# Questions and answers on a helical binder for a UbiE/COQ5-family methyltransferase

The target is a methyltransferase of the UbiE/COQ5 family from Acidobacterium capsulatum, possibly one domain of it: MHERIFRPEQAHRLEDPARLEWLPPHDIMQAMDVEPGQTIADVGAGTGYFTLPLARQIGLHGVVYAVDVQSEMLGWIREKIERDAVFNIQLVHAEAHATQLPEECCDLFFLANLWHELDDREATLHEAMRVLKPEGRIAILDWRPDVEREFGPPLDHRLSVESCVSELQQADFAATVIKDIGRYHWLVQGAR

The binder is a 64-residue minibinder, which starts as: MDEETKEFLREIKEIMDKMVEKGKPDREEFYAVLYYYYEKINKELVVIAYRFMQQFFLILRRLQ

Predicted structure:
Amino acid sequence: MHERIFRPEQAHRLEDPARLEWLPPHDIMQAMDVEPGQTIADVGAGTGYFTLPLARQIGLHGVVYAVDVQSEMLGWIREKIERDAVFNIQLVHAEAHATQLPEECCDLFFLANLWHELDDREATLHEAMRVLKPEGRIAILDWRPDVEREFGPPLDHRLSVESCVSELQQADFAATVIKDIGRYHWLVQGAR
Amino acid sequence: MDEETKEFLREIKEIMDKMVEKGKPDREEFYAVLYYYYEKINKELVVIAYRFMQQFFLILRRLQ
Repeated sequence: MHERIFRPEQAHRLEDPARLEWLPPHDIMQAMDVEPGQTIADVGAGTGYFTLPLARQIGLHGVVYAVDVQSEMLGWIREKIERDAVFNIQLVHAEAHATQLPEECCDLFFLANLWHELDDREATLHEAMRVLKPEGRIAILDWRPDVEREFGPPLDHRLSVESCVSELQQADFAATVIKDIGRYHWLVQGAR
Repeated sequence: MDEETKEFLREIKEIMDKMVEKGKPDREEFYAVLYYYYEKINKELVVIAYRFMQQFFLILRRLQ
């Protein structure tokens, strides 16, 4: 019986290279207007698929807070940091609704493929409002429910872009749907 | 210990002293020192300094 012993290099080998074709980080970061010097919370960072590209894009004058509830995921990100020498990343073991980040410290609060899994989306939006600078924004990238299930979670676990917009508006964000994100995802930004 | 390594450790200490004086983290100078020395000294020492300072940042944030 295989227990949960995952070596960090095995985590890297488990990442599907096809993901770069249908969810390229550069295109998503460009759509979110990620700029040098920004402070970004990568919430639900996982194995760091967006964490490292974000840190490279913002450069040493910026920082990415890689937030994840699973210390094991943060361990995999730490190994990528050390392997690739991308040091402007801070690992945060916390829940999305209680990140432990300072108030008004982030330009961007980013959730990739997490929105459909959150137990308390309202609490998470309140935490985003606390952590974001007055001119900051939340960005939510998640799976479309209206496409074939080739990748990602079961279709009935996915949430509609319209429901995300509604929840953002109820939390006092000015929501905007960003078009042309590819086949499998939608992206919504909320201005504080 | 070679001279580059001594200089690295002195710069780390100076950064820590400044953060203690201010009572809050200052990440920009720290990252710049890590990026500068990573190709100049033992890479494991740079990684250890990175790990140590992450805990130091956490301590400073909690004291505020």

No binding was measured for anything below; structures and effects alike are computed predictions.

Where does the starting design sit? Its helices 2 and 3 lie against a mixed surface of the target. Target strands supply V63, Y65, I89 and Q90, loops supply L60, H61 and the run from A85 to N88, and a helix supplies I81 and E82. F87 is the busiest target residue, touched by the binder's Y31, L34, Y35, Y38, V46 and Y50. Around it, the binder's R27 reaches Y65, E28 reaches H61, R51 pairs with E82, and Q54 meets the strand at I89 and Q90. Each variant below is built on the incumbent, the best design so far.

## Helix 2 facing H61, V63 and Y65

Two neighbors on binder helix 2 change together: R27→I and E28→D. In the incumbent, R27 lies against the target's V63 and Y65 and hydrogen-bonds to Y65, while E28 hydrogen-bonds to H61. Suppose both edits were present. Would this become a poorer binder of the target?

Result: Yes, a much poorer one, by prediction, so the incumbent stays. The model gives no trustworthy placement for the variant, so its new contacts can't be read. Isoleucine cannot hydrogen-bond to Y65 through its side chain, which may contribute, but the two edits are not separated.

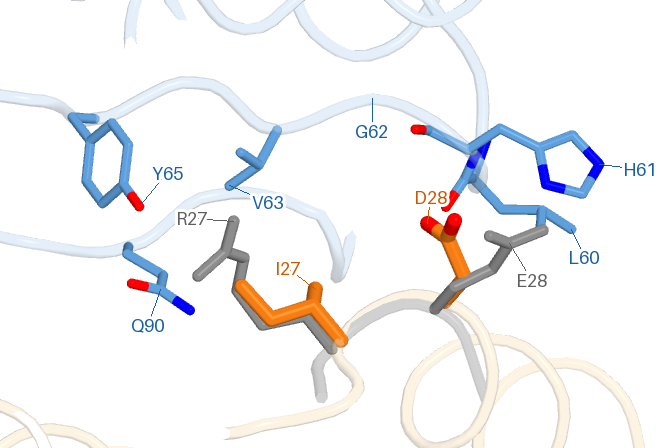
R27→I and E28→D, laid onto the earlier design's pose, with old side chains gray, new ones orange and target residues including H61, V63 and Y65 blue. Dashes in these pictures mark polar contacts in a single prediction; only those that persist from model to model count as bonds in the text.

The next variant carries Y31→D, Q54→D and R62→Y. Y31, on helix 2, rests on the target's V63, F87 and N88. Q54, on helix 3, hydrogen-bonds to the backbone of I89 and lies against Q90. R62, near the end of helix 3, only grazes Q100. Gain, loss or no change in predicted binding?

Result: A large loss, and the incumbent stays. Again no reliable pose emerges. A small, charged aspartate is a poor stand-in for tyrosine beside V63 and F87, which is a plausible part of the cost, though three edits share it.

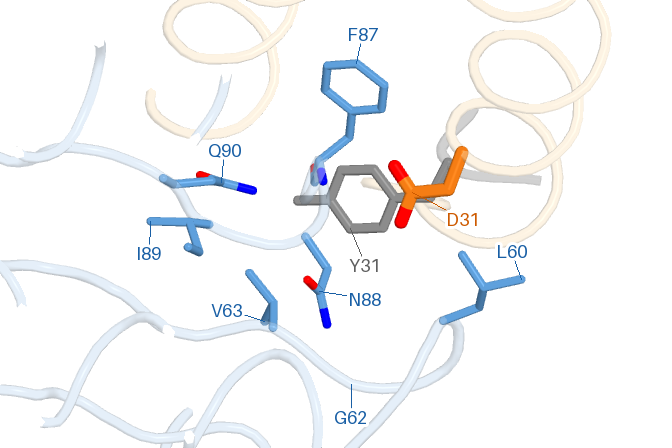
Y31→D beside the target's V63, F87 and N88.

Now Y31 changes alone, to alanine: Y31→A removes the whole aromatic ring that covers V63, F87 and N88. With respect to the target, is this variant predicted to bind more tightly than the incumbent?

Result: No; predicted binding is weaker, and the incumbent stays. The variant's pose is too uncertain to list contacts, but with a single edit the loss belongs to this position. The likely reason is lost surface: alanine is far too small to cover what tyrosine covers.

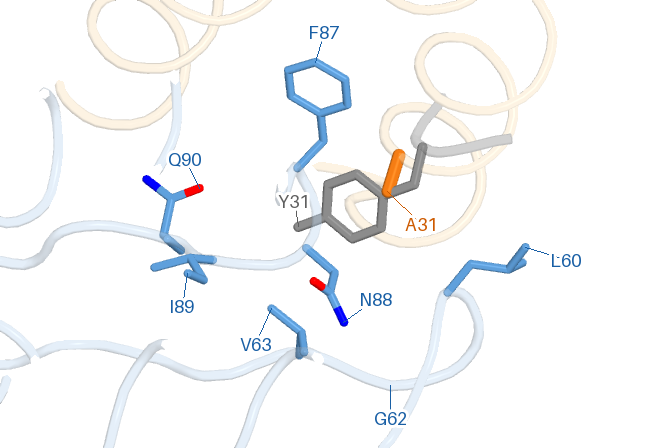
Y31→A beside the target's V63, F87 and N88.

Next, E28→N, alone. E28 touches H61 on a target loop and hydrogen-bonds to it; asparagine is shorter and uncharged but still polar. Suppose this edit were present. Would the binder become a poorer one?

Result: Yes, a poorer one is predicted, and E28 is kept. With no dependable pose, the fate of the H61 contact is unknown. Asparagine's shorter reach may leave its polar group without a good partner.

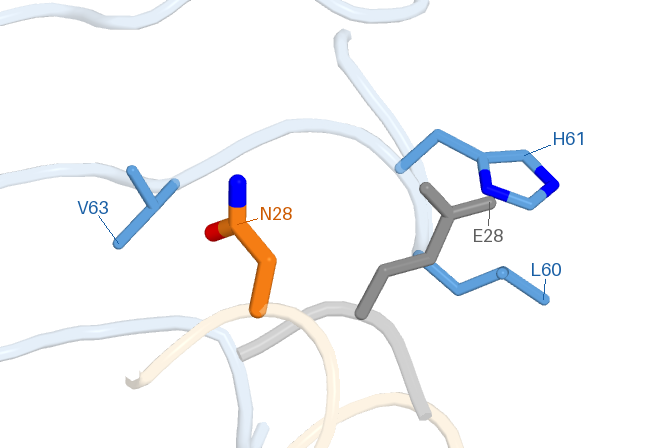
E28→N beside the target's L60, H61 and V63.

Three edits arrive together: R27→M, E28→A and Q54→E. The old residues are the arginine at V63 and Y65, the glutamate at H61, and the glutamine that bonds to the backbone of I89 and lies against Q90. Gain, loss or no change?

Result: A large predicted loss; the incumbent stays. No confident placement is available. The variant gives up polar groups at 27 and 28 and adds a negative charge at 54, any of which could hurt, and nothing here says which does.

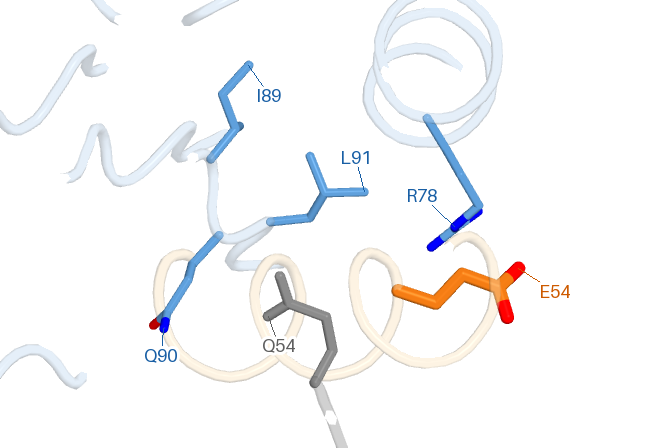
Q54→E, laid onto the earlier design's pose, near the target's I89, Q90 and L91.

## The end of helix 3, and helix 2 again

R61 sits near the end of binder helix 3 and makes no steady contact with the target. The edit is R61→L, which trades a long, charged side chain for a greasy one. With respect to the target, is the variant predicted to bind more tightly than the incumbent?

Result: Yes, far more tightly, by prediction, and L61 is carried forward in the new incumbent. L61 now rests against P102, a target loop residue, and the neighboring L58 gains contact with Q90. A nonpolar side chain meeting a proline is a sensible source of the gain.

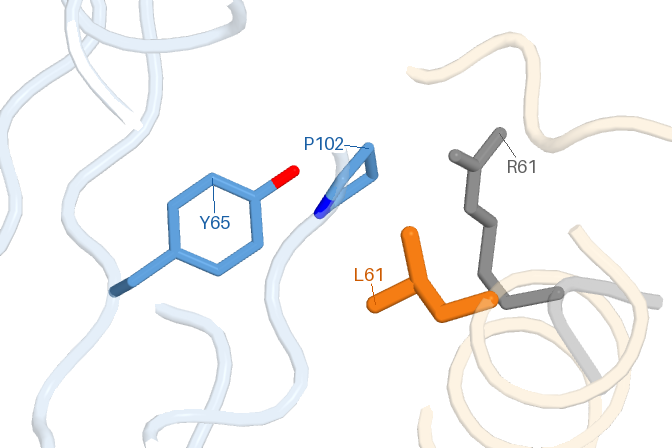
R61→L beside the target's Y65 and P102.

Position 28 returns with E28→V. The glutamate still touches H61 and hydrogen-bonds to it; valine is nonpolar and cannot make that bond with its side chain. Suppose the edit were present. Would this become a poorer binder?

Result: No, about as good as before, in the prediction, so the incumbent stays with E28. V28 still touches H61, and Q54 picks up a hydrogen bond to Q90. Nonpolar contact with H61 may make up for the lost hydrogen bond.

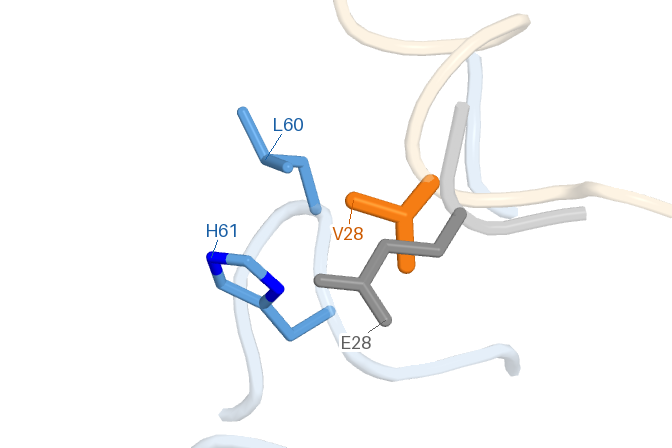
E28→V beside the target's L60 and H61.

Y31→N is paired with R62→Y. Y31 covers V63, F87 and N88, and in this incumbent R62 hydrogen-bonds to the target's Q100. Gain, loss or no change in predicted binding?

Result: A loss, and the incumbent stays. N31 hydrogen-bonds to the backbone of L60 and touches N88, but no longer covers V63 or F87. Y62 finds no steady partner, and the contacts from Y35 to F87 and from L58 to Q90 disappear. A new hydrogen bond seems not to repay the lost nonpolar contact, though both edits may contribute.

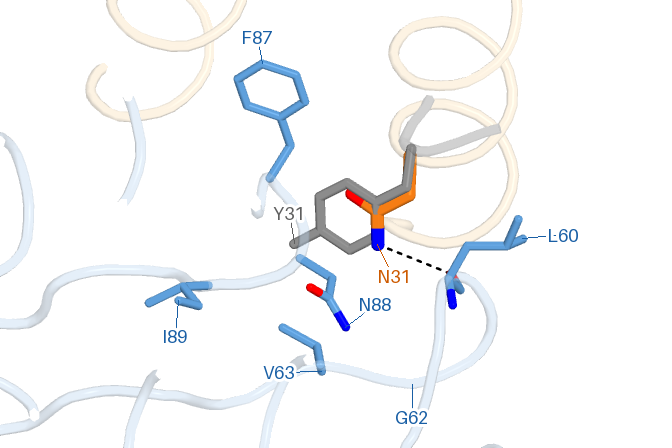
Y31→N beside the target's L60, V63, F87 and N88.

Three edits combine: M19→K on helix 1, which faces no steady target contact; Y31→S, at the V63, F87 and N88 position; and F57→I on helix 3, where the phenylalanine makes only slight contact with Q90. With respect to the target, is this variant predicted to bind more tightly?

Result: No; predicted binding is weaker, and none of the three edits is kept. S31 touches only N88. I57 does settle against Q90, while L58 shifts from Q90 to V92. The shrunken contact at position 31 is the likeliest cost, but the trial doesn't isolate it.

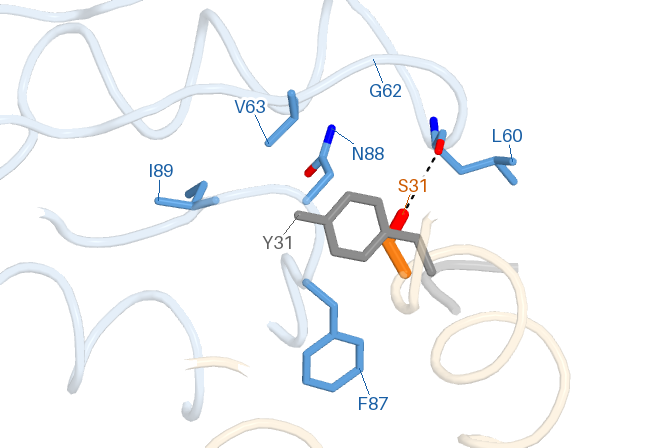
Y31→S beside the target's V63, F87 and N88.

## Around Y65, Q90 and F87

Another trio: K18→R on helix 1, away from steady target contact; R27→H on helix 2; and F57→I on helix 3. In this incumbent R27 touches V63, Y65 and Q90 and hydrogen-bonds to both Y65 and Q90, while F57 has only a faint contact with Q90. Suppose all three were present. Would the binder become a poorer one?

Result: No, a better one is predicted, and R18, H27 and I57 all join the incumbent. H27 keeps V63 and Y65, including the bond to Y65, but gives up Q90. There I57 moves in and Q54 gains a hydrogen bond, while L58 lets go. Q90 thus stays well covered, which may help; the credit can't be divided among the edits.

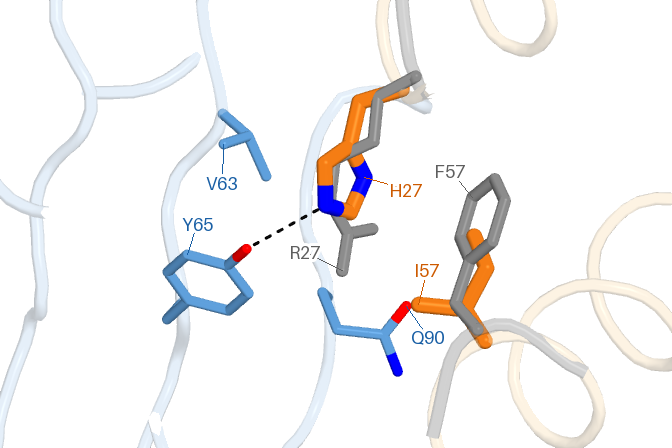
R27→H and F57→I beside the target's V63, Y65 and Q90.

L34, on helix 2, touches the target's F87. The edit is L34→A, which keeps the side chain nonpolar but makes it much smaller. Gain, loss or no change?

Result: A predicted loss, and L34 stays. A34 still touches F87, and H27 and R62 even gain contacts with Q90 and Q100. The likely reason is size: alanine offers F87 less surface than leucine, and the contacts gained elsewhere don't compensate.

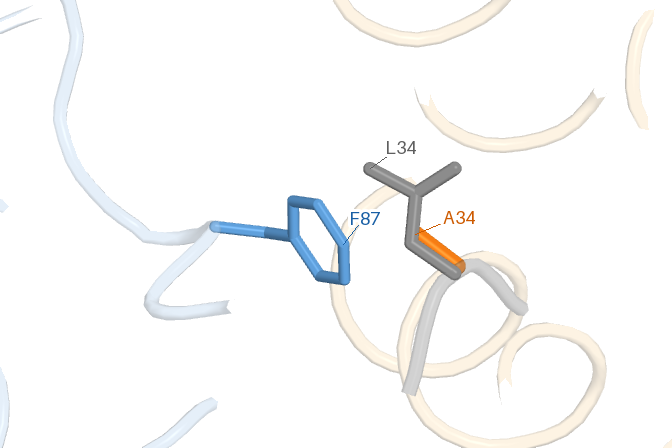
L34→A beside the target's F87.

## The F87 loop and E82

Three edits fall on the loop and the nearby helix: Y35→W, V47→A and R51→Q. Y35 touches L60, V86 and F87, and hydrogen-bonds to N88 and to the backbone of F87. V47 touches E82, and R51 forms a salt bridge with E82. With respect to the target, is this variant predicted to bind more tightly?

Result: No; predicted binding is far weaker, and the incumbent stays. W35 has only weak contact with A85 and F87, and both hydrogen bonds are gone. A47 still meets E82, while Q51 touches the target's R78 and hydrogen-bonds to E82 without a charge to match it. Lost polar contacts at 35 and lost charge pairing at 51 are both reasonable suspects.

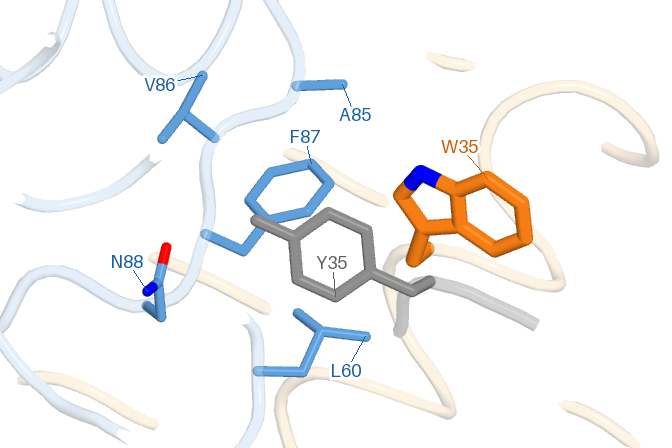
Y35→W beside the target's L60, A85, V86, F87 and N88.

Here H27→F joins Y35→M. H27 touches V63 and Y65 and hydrogen-bonds to Y65; Y35 has the contacts just described. Suppose both edits were present. Would this become a poorer binder?

Result: Yes, a much poorer one, by prediction, and both old residues stay. F27 still touches V63 and Y65, and M35 still touches L60 and F87, but neither side chain can hydrogen-bond as its predecessor does. That shared loss of polar contact is the probable reason, with the shares unknown.

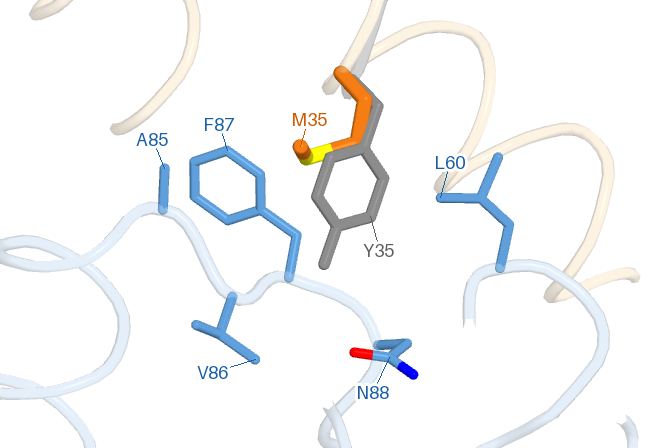
Y35→M beside the target's L60, V86, F87 and N88.

Y31→K is combined with R51→N. Y31 covers V63, F87 and N88; R51 pairs its positive charge with E82. Gain, loss or no change in predicted binding?

Result: A large loss, and the incumbent stays. K31 hydrogen-bonds to the backbones of L60 and G62 and touches L60, F87 and N88, but loses V63. N51 keeps a hydrogen bond to E82 without the salt bridge. H27 gains Q90, yet Y35 loses V86 and its bond to N88. Losing the opposite-charge pair at E82 may matter, but the edits are not separated.

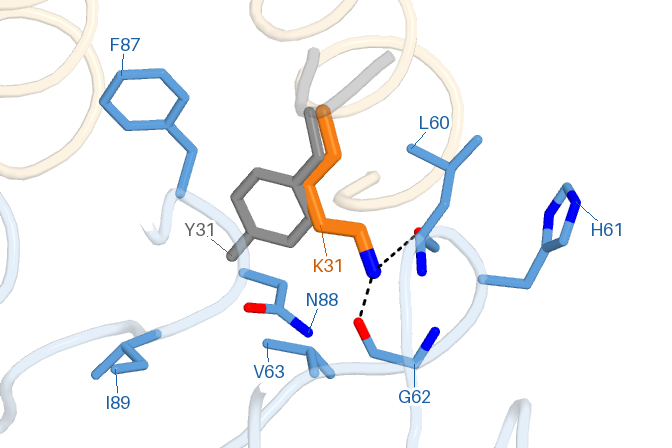
Y31→K beside the target's L60, G62, V63, F87 and N88.

Three polar-capable residues turn greasy: E28→M, Y31→M and Q54→L. E28 bonds to H61, and Y31 covers V63, F87 and N88. The side chain of Q54 hydrogen-bonds to Q90 and to the backbones of I89 and L91, and its own backbone bonds to Q90 too. With respect to the target, is the variant predicted to bind more tightly?

Result: No; it is predicted to bind far more weakly, and the incumbent stays. There is no reliable pose to inspect. Leucine's side chain cannot replace glutamine's hydrogen bonds along the strand, a likely part of the loss, though the other two edits may share it.

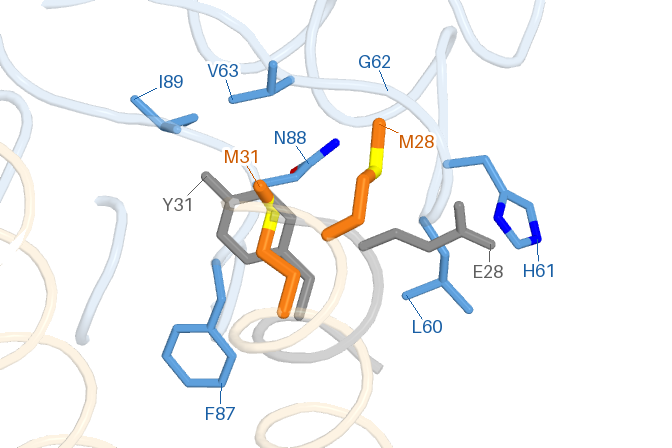
Y31→M and E28→M beside the target's H61, V63, F87 and N88.

V47, on helix 3, touches E82. The edit is V47→L, alone, one step larger and still nonpolar. Suppose it were present. Would this become a poorer binder?

Result: No, about as good as before, in the prediction, so the incumbent keeps V47. L47 touches both E82 and F87. The added contact with F87 looks favorable, but the contacts don't explain why it brings no clear gain.

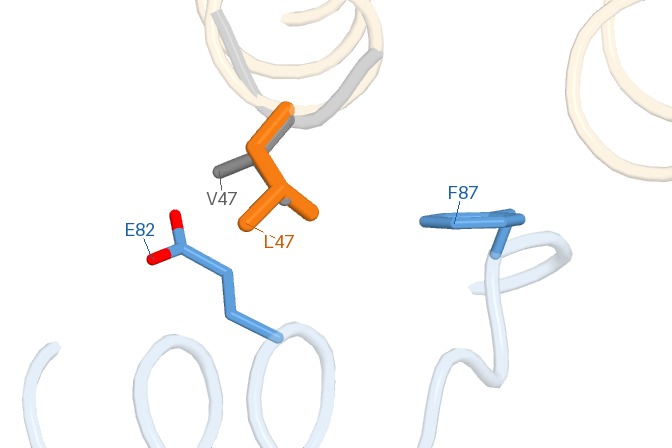
V47→L beside the target's E82 and F87.

Y35→I now tests position 35 alone. The tyrosine touches L60, V86 and F87 and hydrogen-bonds to N88 and to the backbone of F87; isoleucine is nonpolar and smaller. Gain, loss or no change?

Result: A predicted loss, and Y35 stays. I35 touches only L60. With one edit, the cost belongs to this position, and the likely reason is the loss of both the aromatic ring and its polar hydroxyl.

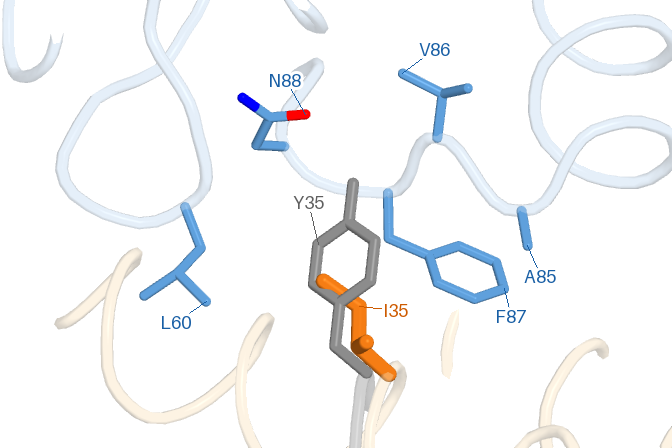
Y35→I beside the target's L60, V86, F87 and N88.

E28→V and V47→L are now made together. E28 touches and hydrogen-bonds to H61; V47 touches E82. With respect to the target, is this variant predicted to bind more tightly than the incumbent?

Result: Yes, it is predicted to bind more tightly, and both edits are kept. V28 touches H61, and L47 touches E82 and F87. Each edit alone leaves the prediction about level, E28→V having been tried on an earlier incumbent. Two small benefits may add up, but the contacts don't prove it.

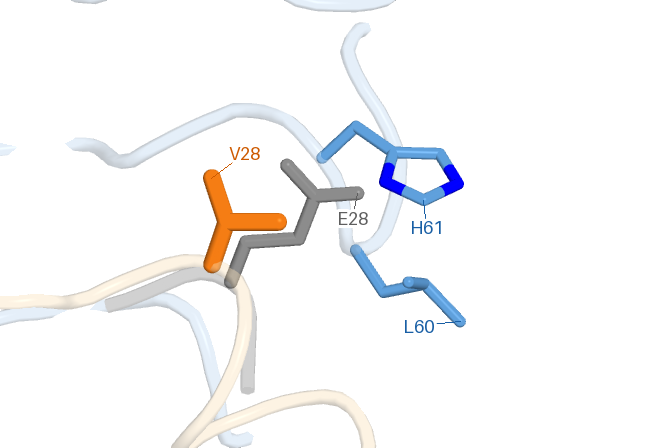
E28→V beside the target's L60 and H61.

This last variant is the best design overall, predicted to bind far better than the start. It carries K18→R, R27→H, E28→V, V47→L, F57→I and R61→L: MDEETKEFLREIKEIMDRMVEKGKPDHVEFYAVLYYYYEKINKELVLIAYRFMQQFILILLRLQ

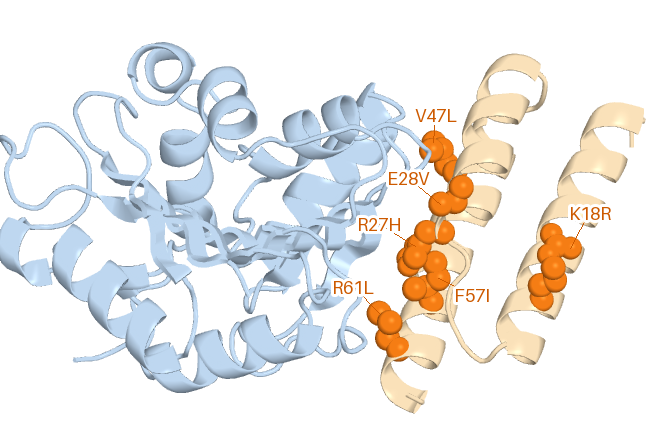
The whole final complex, with the target pale blue, the binder pale orange and the side chains that differ from the start shown as orange spheres.

## What this target wants from a binder

The predictions favor a broad nonpolar and aromatic surface around F87, with hydrogen bonds at its edges. Position 31 calls for tyrosine: alanine alone costs binding, and every variant with aspartate, asparagine, serine, lysine or methionine there also does worse, though those come with other edits. Position 35 also favors tyrosine, which combines ring contact with hydrogen bonds to the F87 loop; isoleucine alone loses, and tryptophan and methionine fail in combinations. Position 34 wants leucine's bulk rather than alanine.

At H61, position 28 accepts glutamate or valine, while asparagine alone is worse. At Y65, position 27 seems to suit a side chain that can hydrogen-bond; arginine and histidine both serve, but no variant tests this position alone. Position 54 probably wants glutamine for the I89 to L91 strand, and position 51 arginine to pair with E82, though their replacements always come with other edits.

The clearest single gain is leucine at 61, beside P102. Leucine at 47 and isoleucine at 57 are compatible with the best design, without proof that either helps by itself. What the predictions advise against is shrinking the side chains that cover F87, or trading the tyrosines at 31 and 35 for residues that keep only part of their contact.